Reading an antibody interface with a DUF6318 protein

The starting design is an antibody Fv modelled against a DUF6318 domain-containing protein from Micrococcaceae. Every structure and binding effect here is computed, and none is measured.

Target: MPEAAKEKSIEGLKAFVPYYYELLAYTLNTDDSKPVRKVTHADCDVCFEEFINTADGNKVAGSWITGADFETSITRAIVDGKSGVVLFTLMQGQMLVYSSTGTQYASFEASSKPLPGSMLLLYDNGWKVQSIETEEES

Starting design: VH: EVQLVQSGAEVKKPGSSVKVSCKASGYTFTSNITHWVRQAPGQGLEWIGEIGRVMGMAKYNQKFKDRATLTVDKSTSTAYMELSSLRSEDTAVYYCARKNTKSPSGGFGVWGQGTLVTVSS VL: DIQMTQSPSSVSASVGDRVTITCKASQSISDWFAWYQQKPGKSPKLLIYKASILQSGVPSRFSDSGSGTDFTLTISSLQPEDFATYFCQQSLSHPWTFGGGTKVEIK

The predicted pose of the binder on its target:
């Protein structure tokens, strides 16, 4: 974790959000969700359903993902007490999904344009992600 | 409780497309991932795919990947399944479903009422 | 794809009988497994998930045993409302697949 990302500040949020997306990519690419869980609030349904649970299921099934890569650009960050709100744009790379036998059974297209997104965070001995939203392409 | 309400039955010609809607209503702690499953008359169940609403990540059964498109409209809490290049063997009841928990080990505890799609020659 | 082979395809039984239905996966799926009940003209209804957990509202006469590749649904004392078709499902590996179904007919 970057040192700046540890601060309860706007600069801390601006450093933390890209770091969190690096953890999400690591989680999907390696099926290791332990690092991202440490900075994920229990109420973040999207964090669990679309990232953490995917990796954990892949680990049990012996399936895997390649190519998970997320680039964020922060457009606004606000700190209000223990709460953080970050607006950003997201570009994600192509991801390929393989079964335990090595058959590719899914793919996720790379972003064609930056997608608006937002993140709610809670500062509780470091930043923790409470929710993520992104807009769909189209 | 959560309810999944699907669009009405459709009769289609071969070669055309169909788009089935599935609207979620009610309070829910169920999964946010919508699954699509079909059942031809007198036959078993066949998983078409799933879509998560935030990343826009749709996963498809390989059998359908070239003809099926899954989408979500967050503003109306409605998921869509579109199937193109329809054939007579696509005649089936199409269901949307969600897991009973957000855990990966959950089962499909919530089902739409089904949408009959008939492809007549 | 993981094939789910279900047997028998149908069974006739009387009210009060013990009914068993088996499902075999083409490879180990651990306990990532569910049973469904479907009555004519209705959507499937979840009975059991994670190979052993009874869905809320499902009577205790329904149970599952097994893990890995071999699973058995048991109805300990068949009731008139249990006339239906039963499906198994694996949820370990995409695509998710279902067994071919077992029709339970009451004599």
């Amino acid at each position: 974790m970057p040192e700046a990302a540890k601060e309860k500040s706007i600069e801390g949020l601006k450093a933390f959000v890209p770091y969190y997306y690096e953890l999400l990519a690591y989680t999907l690419n390696t099926d290791d969700s332990k690092p991202v869980r440490k900075v994920t609030h229990a109420d973040c349904d999207v964090c669990f359903e679309e990232f953490i649970n995917t990796a954990d299921g892949n680990k049990v099934a012996g399936s895997w993902i390649t190519g998970a890569d997320f680039e964020t650009s922060i457009t606004r960050a606000i700190v209000d007490g223990k709460s953080g709100v970050v607006l950003f744009t997201l570009m994600q790379g192509q991801m390929l999904v393989y079964s335990s036998t090595g058959t590719q059974y899914a793919s996720f297209e790379a972003s064609s344009k930056p997608l608006p997104g937002s993140m709610l965070l809670l500062y509780d001995n470091g930043w923790k992600v409470q929710s993520i939203e992104t807009e769909e392409e189209s | 409780e959560v309810q999944l309400v699907q669009s009405g039955a459709e009769v289609k010609k071969p070669g055309s497309s169909v788009k089935v809607s599935c609207k979620a209503s009610g309070y829910t702690f169920t999964s946010n991932i919508t699954h699509w499953v079909r059942q031809a008359p007198g036959q078993g169940l066949e998983w078409i795919g799933e879509i998560g609403r935030v990343m826009g990540m749709a996963k498809y059964n390989q059998k359908f990947k070239d003809r099926a498109t899954l989408t979500v409209d967050k503003s109306t809490s409605t998921a869509y399944m579109e199937l193109s290049s329809l054939r007579s063997e696509d005649t089936a009841v199409y269901y949307c479903a969600r897991k009973n928990t957000k855990s990966p080990s959950g089962g499909f505890g919530v089902w739409g009422q089904g949408t009959l799609v008939t492809v007549s020659s | 794809d993981i094939q789910m082979t279900q047997s028998p395809s149908s069974v006739s039984a009387s009210v009060g009988d013990r009914v068993t239905i088996t499902c075999k996966a083409s490879q180990s799926i651990s306990d990532w497994f569910a049973w469904y009940q479907q009555k004519p003209g209705k959507s499937p209804k979840l009975l059991i998930y994670k190979a052993s957990i009874l869905q809320s509202g499902v009577p205790s006469r329904f149970s599952d045993s097994g893990s890995g590749t071999d699973f058995t649904l048991t109805i300990s004392s068949l009731q008139p409302e249990d006339f239906a078709t039963y499906f198994c499902q694996q949820s370990l590996s995409h695509p998710w697949t279902f067994g071919g179904g077992t029709k339970v007919e009451i004599k």

Numbering runs sequentially along each chain, without an antibody scheme. Binder residues carry VH or VL, and all others belong to the target.

The Fv sits across an acidic helical stretch. In CDR-H2, VH Arg53, VH Val54 and VH Met55 make backbone hydrogen bonds to target Glu50, while VH Met57 rests on the strand residues Met95 and Phe108. CDR-H1 meets Glu49, CDR-H3 reaches Asp45 and Asn53, and VL covers Gly57, Val60, Ala61 and Tyr105. This is our first working design, and each round is compared with the best so far.

Round 1. True or false: VH R53Y, in CDR-H2, would boost predicted affinity.

Result: False; it stays about level, so we keep arginine. Tyrosine preserves the backbone bond to target Glu50 but gives up the salt bridge to Glu133, suggesting that this charge pair is dispensable.

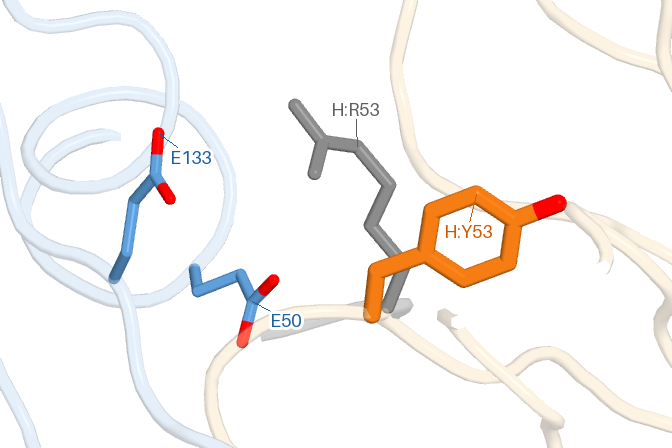
VH R53Y beside target Glu50 and Glu133, with the old side chain gray, the new one orange and target residues blue. Each close-up shows one of several predicted models, with close polar atoms joined by dashes; only those that persist from model to model count as bonds in the text.

Round 2. Which label fits VH V54F, next along the loop: beneficial, detrimental or neutral?

Result: Detrimental, by prediction. Valine lies against target Val46 and Glu133, with backbone bonds to Glu50 and Thr134. The phenylalanine variant cannot be placed reliably, perhaps because its ring is too bulky for that space.

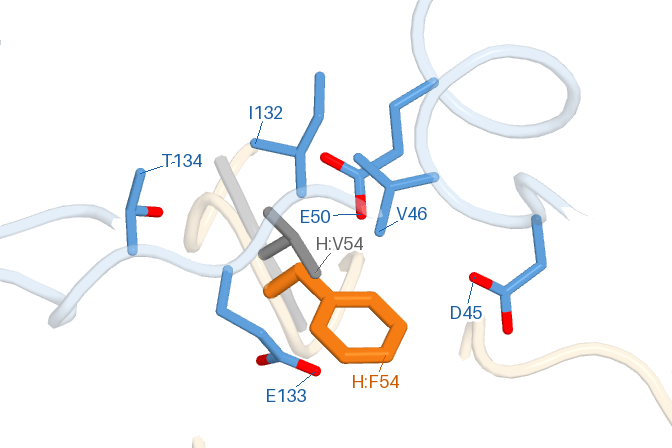
VH V54F among target Val46, Glu50, Glu133 and Thr134.

Round 3. Does VH G52A, also in CDR-H2, make the modelled association less stable?

Result: No, it is predicted to become more stable, and alanine joins the working design. Glycine only grazes target Glu50, whereas the added methyl group packs against it. VH Met55 gains a backbone bond to Gln92 and contact with Met95, and VH Met57 reaches Val97, although VH Lys59 leaves Phe108. Alanine may fill a small gap and steady the loop.

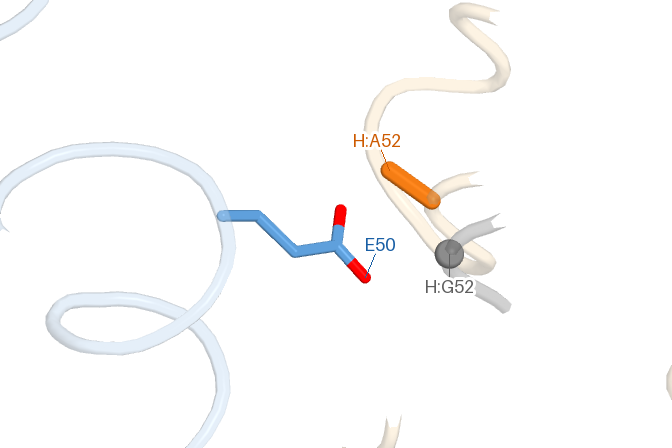
VH G52A next to target Glu50.

Round 4. Is VH R53K tolerated without loss of predicted affinity?

Result: No, computed affinity falls. Lysine keeps the backbone bond to target Glu50 but loses the Glu133 salt bridge, and VH Lys59 comes off Tyr105. Tyrosine also lacks that bridge at no apparent cost, so its loss alone cannot explain this outcome.

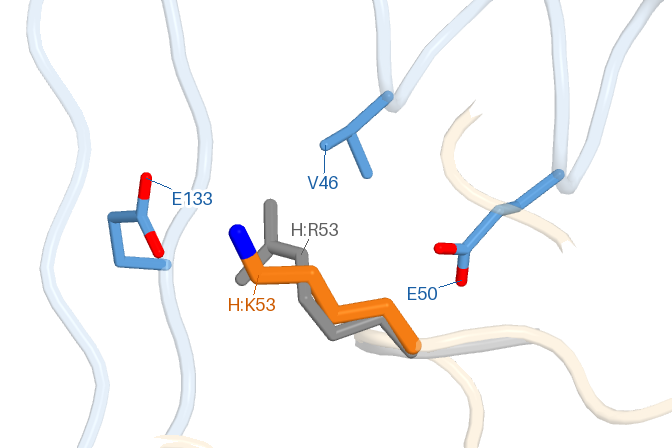
VH R53K with target Val46, Glu50 and Glu133.

Round 5. True or false: VH V54K would raise predicted affinity.

Result: False; it drops steeply. Valine now nestles among target Val46, Glu50 and Thr134, while lysine yields no dependable binding arrangement. Despite the acidic surroundings, this spot seems to need a compact nonpolar group.

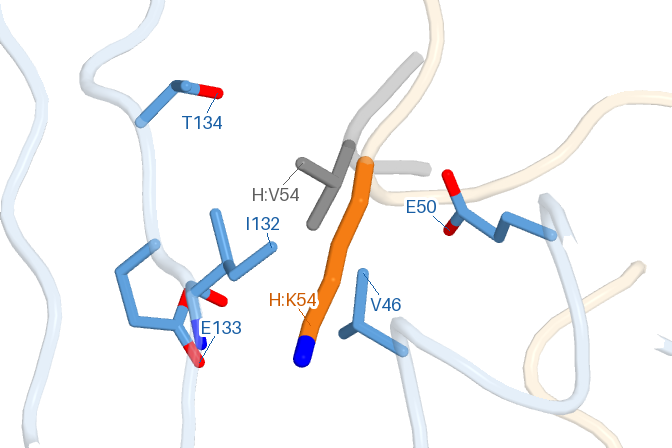
VH V54K laid onto the earlier design's pose, near target Val46, Glu50 and Thr134.

Round 6. Is VH M57Y, further along CDR-H2, beneficial, detrimental or neutral?

Result: Strongly detrimental in the model. Methionine lies over target Met95 and Val97, but with tyrosine the placement of the Fv becomes uncertain. A flexible chain probably follows this hydrophobic surface better than a rigid ring.

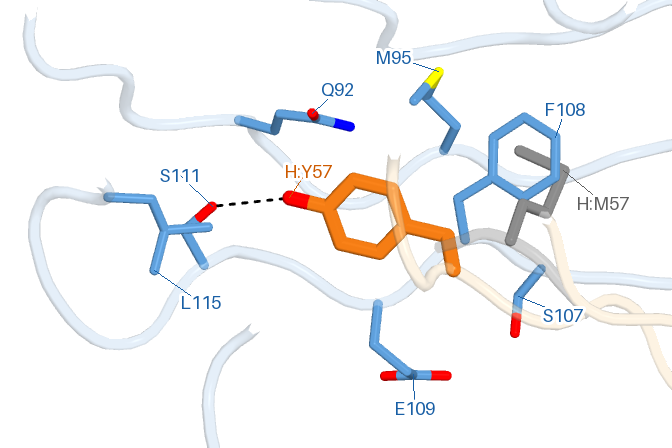
VH M57Y near target Gln92, Met95 and Phe108.

Round 7. Does VH A52K make the modelled association less stable?

Result: Yes, predicted stability declines. Lysine still touches target Glu50 and adds hydrogen bonds to its backbone and to Thr54. Elsewhere, contacts appear with Phe108, Glu133 and Glu136, but VH Met57 loses Val97, and both VH Lys59 and VL His94 lose interactions with Tyr105. The long side chain may shift the interface at a cost the new bonds cannot repay.

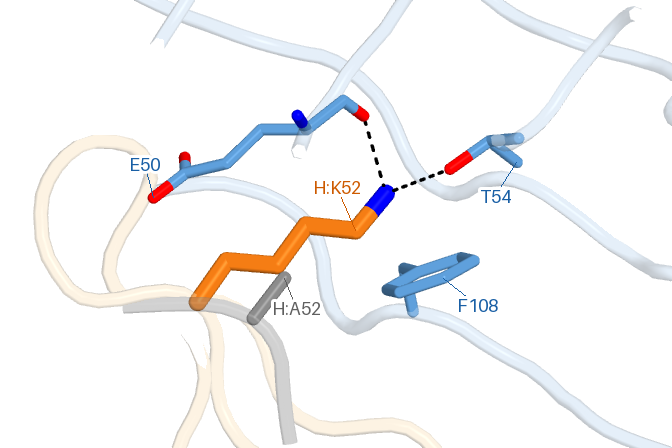
VH A52K with target Glu50, Thr54 and Phe108.

Round 8. Is VH I33L, in CDR-H1, tolerated without loss of predicted affinity?

Result: No, binding is expected to weaken. Both isomers rest against target Glu49, so the contacts leave the difference unexplained.

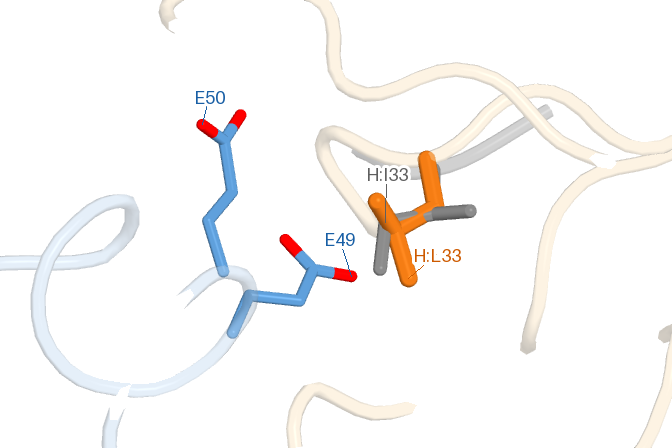
VH I33L beside target Glu49 and Glu50.

Round 9. True or false: VH K59R, in CDR-H2, would strengthen predicted binding.

Result: False; it is about unchanged, and lysine stays. Arginine replaces packing against target Tyr105 and Ala106 with hydrogen bonds to Asn58 and Tyr105. Meanwhile VH Met57 loses Val97, and VL His94 loses its bond to Tyr105. The gains and losses plausibly cancel.

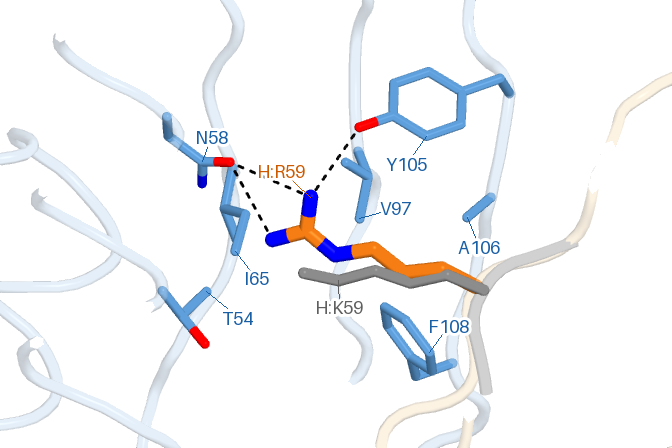
VH K59R among target Asn58, Tyr105 and Ala106.

Round 10. Which label suits VH N32H, in CDR-H1: beneficial, detrimental or neutral?

Result: Detrimental, with a large predicted loss. Asparagine makes a backbone hydrogen bond to target Glu49, whereas the histidine variant finds no convincing fit. Its ring may be hard to accommodate beside the helix.

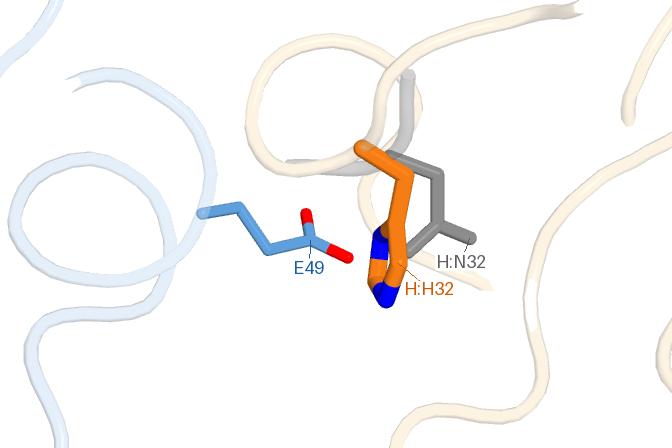
VH N32H superimposed on the earlier design's pose, beside target Glu49.

Round 11. Does VH M55L, in CDR-H2, destabilize the modelled complex?

Result: No, predicted stability is much the same, and methionine remains. Leucine retains the backbone bonds to target Glu50 and Gln92 and the packing against Phe51 and Met95. It trades packing on Glu50 for Phe70, while VH Met57 loses Met95. Either hydrophobic side chain appears to fill this site.

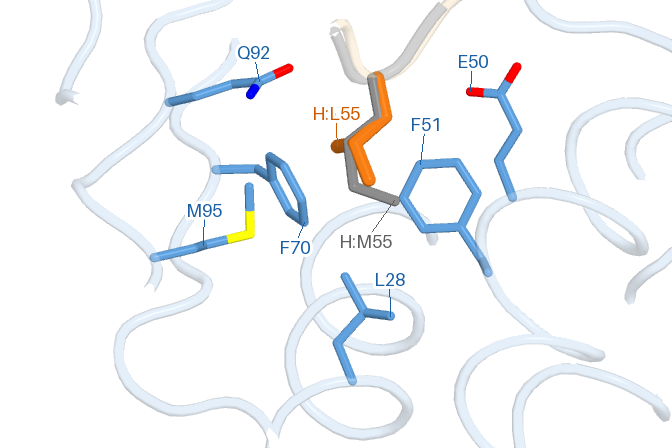
VH M55L among target Glu50, Phe51, Phe70 and Met95.

Round 12. Is VH S103D, in CDR-H3, tolerated without loss of predicted affinity?

Result: Yes, and computed affinity even improves, so aspartate is carried forward. Like serine, it merely brushes target Asn53, but neighboring VH Lys102 gains packing against Phe48. The benefit may be indirect, arising from the shape of the loop.

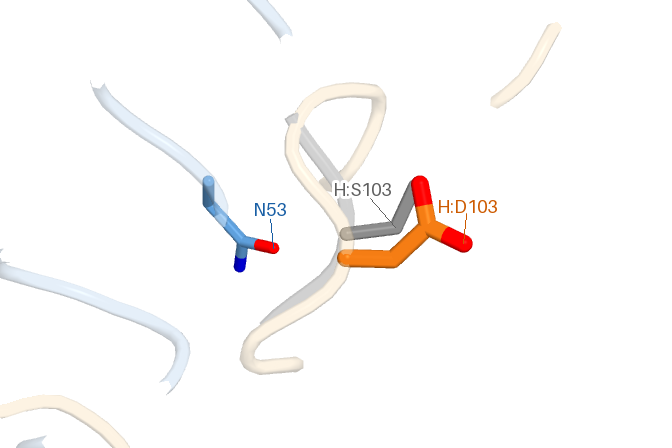
VH S103D near target Asn53.

Round 13. True or false: VH A52N would boost predicted affinity.

Result: False; it falls sharply. Alanine fits against target Glu50, while asparagine leaves the complex without a trustworthy structure. A methyl group seems to suit this space, although size cannot be everything, since the longer lysine does less harm.

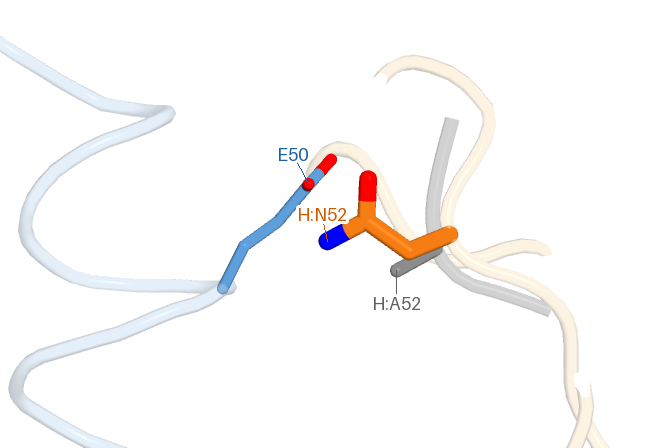
VH A52N overlaid on the earlier design's pose, next to target Glu50.

Round 14. Would you call VH M55S beneficial, detrimental or neutral?

Result: Severely detrimental, as modelled. Serine keeps the backbone bond to target Glu50 and adds another hydrogen bond there. However, the packing against Glu50, Phe51 and Met95 disappears, as does the bond to Gln92, and VH Asn32 loses Val46. Given that leucine is tolerated, hydrophobic bulk is probably what matters.

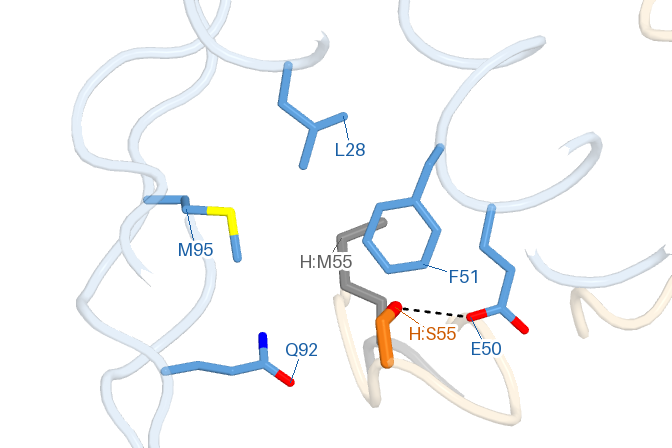
VH M55S with target Glu50, Phe51, Gln92 and Met95.

Round 15. Does VH S31L, in CDR-H1, make the modelled association less stable?

Result: No, it is predicted to be far more stable, and leucine enters the working design. Serine's hydrogen bond to target Glu49 goes, and leucine makes no lasting contact itself. Instead, VH Arg98 forms a salt bridge with Glu49, VH Asn32 swaps its backbone bond to Glu49 for packing, and VH Pro104 reaches Asp56. VH Val54 and VH Lys74 lose packing against Glu50 and Thr134, respectively. Removing serine may free Glu49 for a better, charged partner.

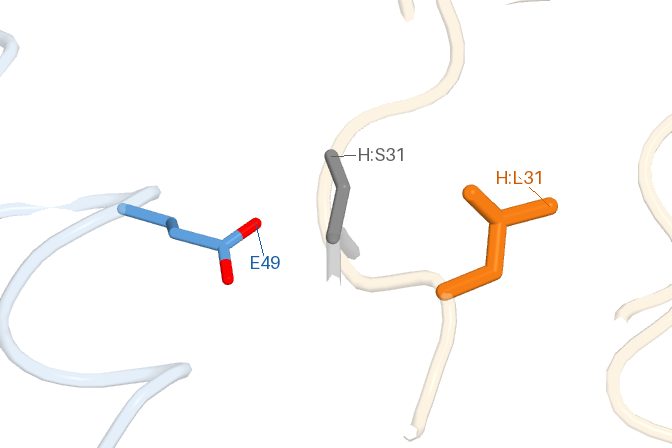
VH S31L beside target Glu49.

Round 16. Is VH N32I tolerated without loss of predicted affinity?

Result: No, modelled affinity decreases. Isoleucine keeps asparagine's contacts with target Val46, Glu49 and Glu50 and adds Asp45, while VH Pro104 loses Asp56. With histidine also disfavored, a small polar amide seems best suited to this acidic patch.

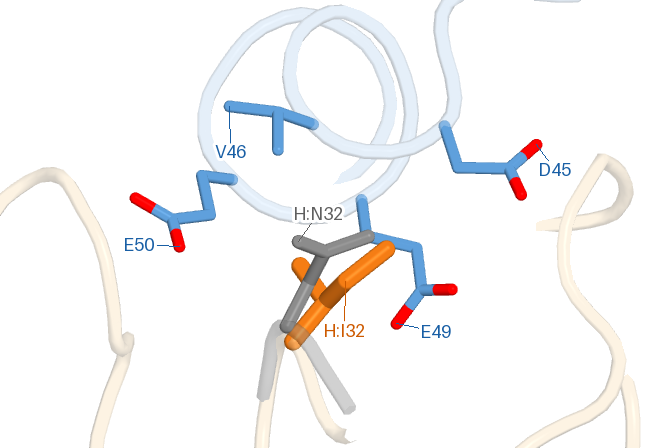
VH N32I among target Asp45, Val46, Glu49 and Glu50.

Round 17. True or false: VH K102W, in CDR-H3, would increase predicted affinity.

Result: False; it drops greatly. Lysine bonds to the backbone of target Ala42, pairs with Asp45 and lies along Phe48. Tryptophan gives no well-defined complex, probably because it lacks both the charge and the slender reach.

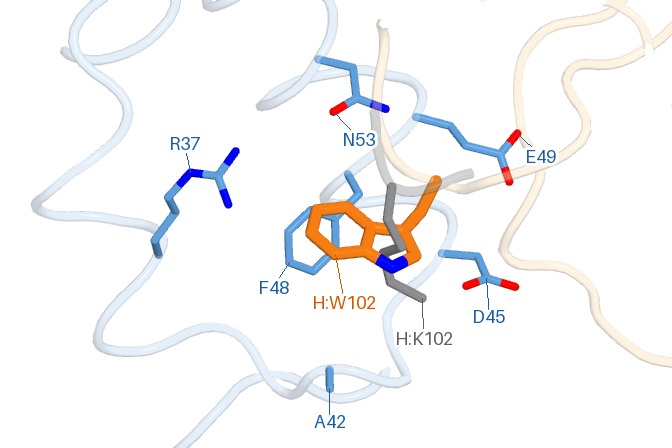
VH K102W placed on the earlier design's pose, near target Ala42, Asp45 and Phe48.

The best design of the series carries VH S31L/G52A/S103D. It is predicted to bind far better than the start, and its interface is modelled with confidence.

Final design: VH: EVQLVQSGAEVKKPGSSVKVSCKASGYTFTLNITHWVRQAPGQGLEWIGEIARVMGMAKYNQKFKDRATLTVDKSTSTAYMELSSLRSEDTAVYYCARKNTKDPSGGFGVWGQGTLVTVSS VL: DIQMTQSPSSVSASVGDRVTITCKASQSISDWFAWYQQKPGKSPKLLIYKASILQSGVPSRFSDSGSGTDFTLTISSLQPEDFATYFCQQSLSHPWTFGGGTKVEIK

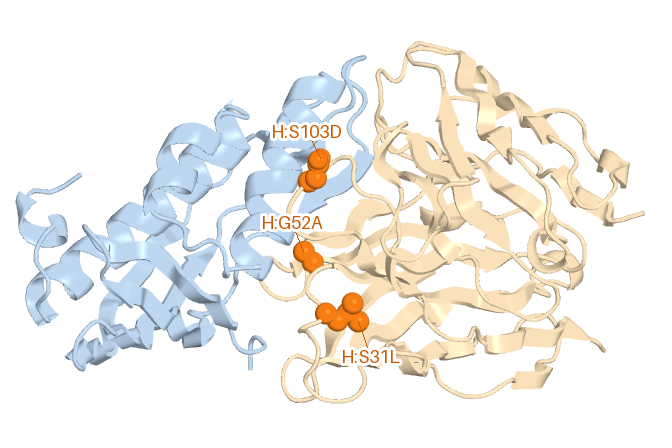
The whole final complex, with the target pale blue, the binder pale orange and the side chains of VH S31L/G52A/S103D as orange spheres.

What, then, does this target want? The predictions favor a CDR-H2 whose backbone holds target Glu50, with alanine at VH 52, compact valine at VH 54, methionine or leucine at VH 55 against Phe51 and Met95, and flexible methionine at VH 57. Along the acidic helix, they favor VH Asn32 and VH Ile33 for packing, with VH Arg98 and VH Lys102 supplying positive charge to Glu49 and Asp45. VH Leu31 and VH Asp103 appear to help through other residues. There is some latitude for tyrosine at VH 53 and arginine at VH 59.

The predictions argue against larger side chains at VH 52 or VH 54, rings at VH 32, VH 57 or VH 102, and a small polar residue at VH 55. Lysine is disfavored throughout VH 52 to VH 54, so even on this acidic surface, positive charge seems useful only where its shape also fits.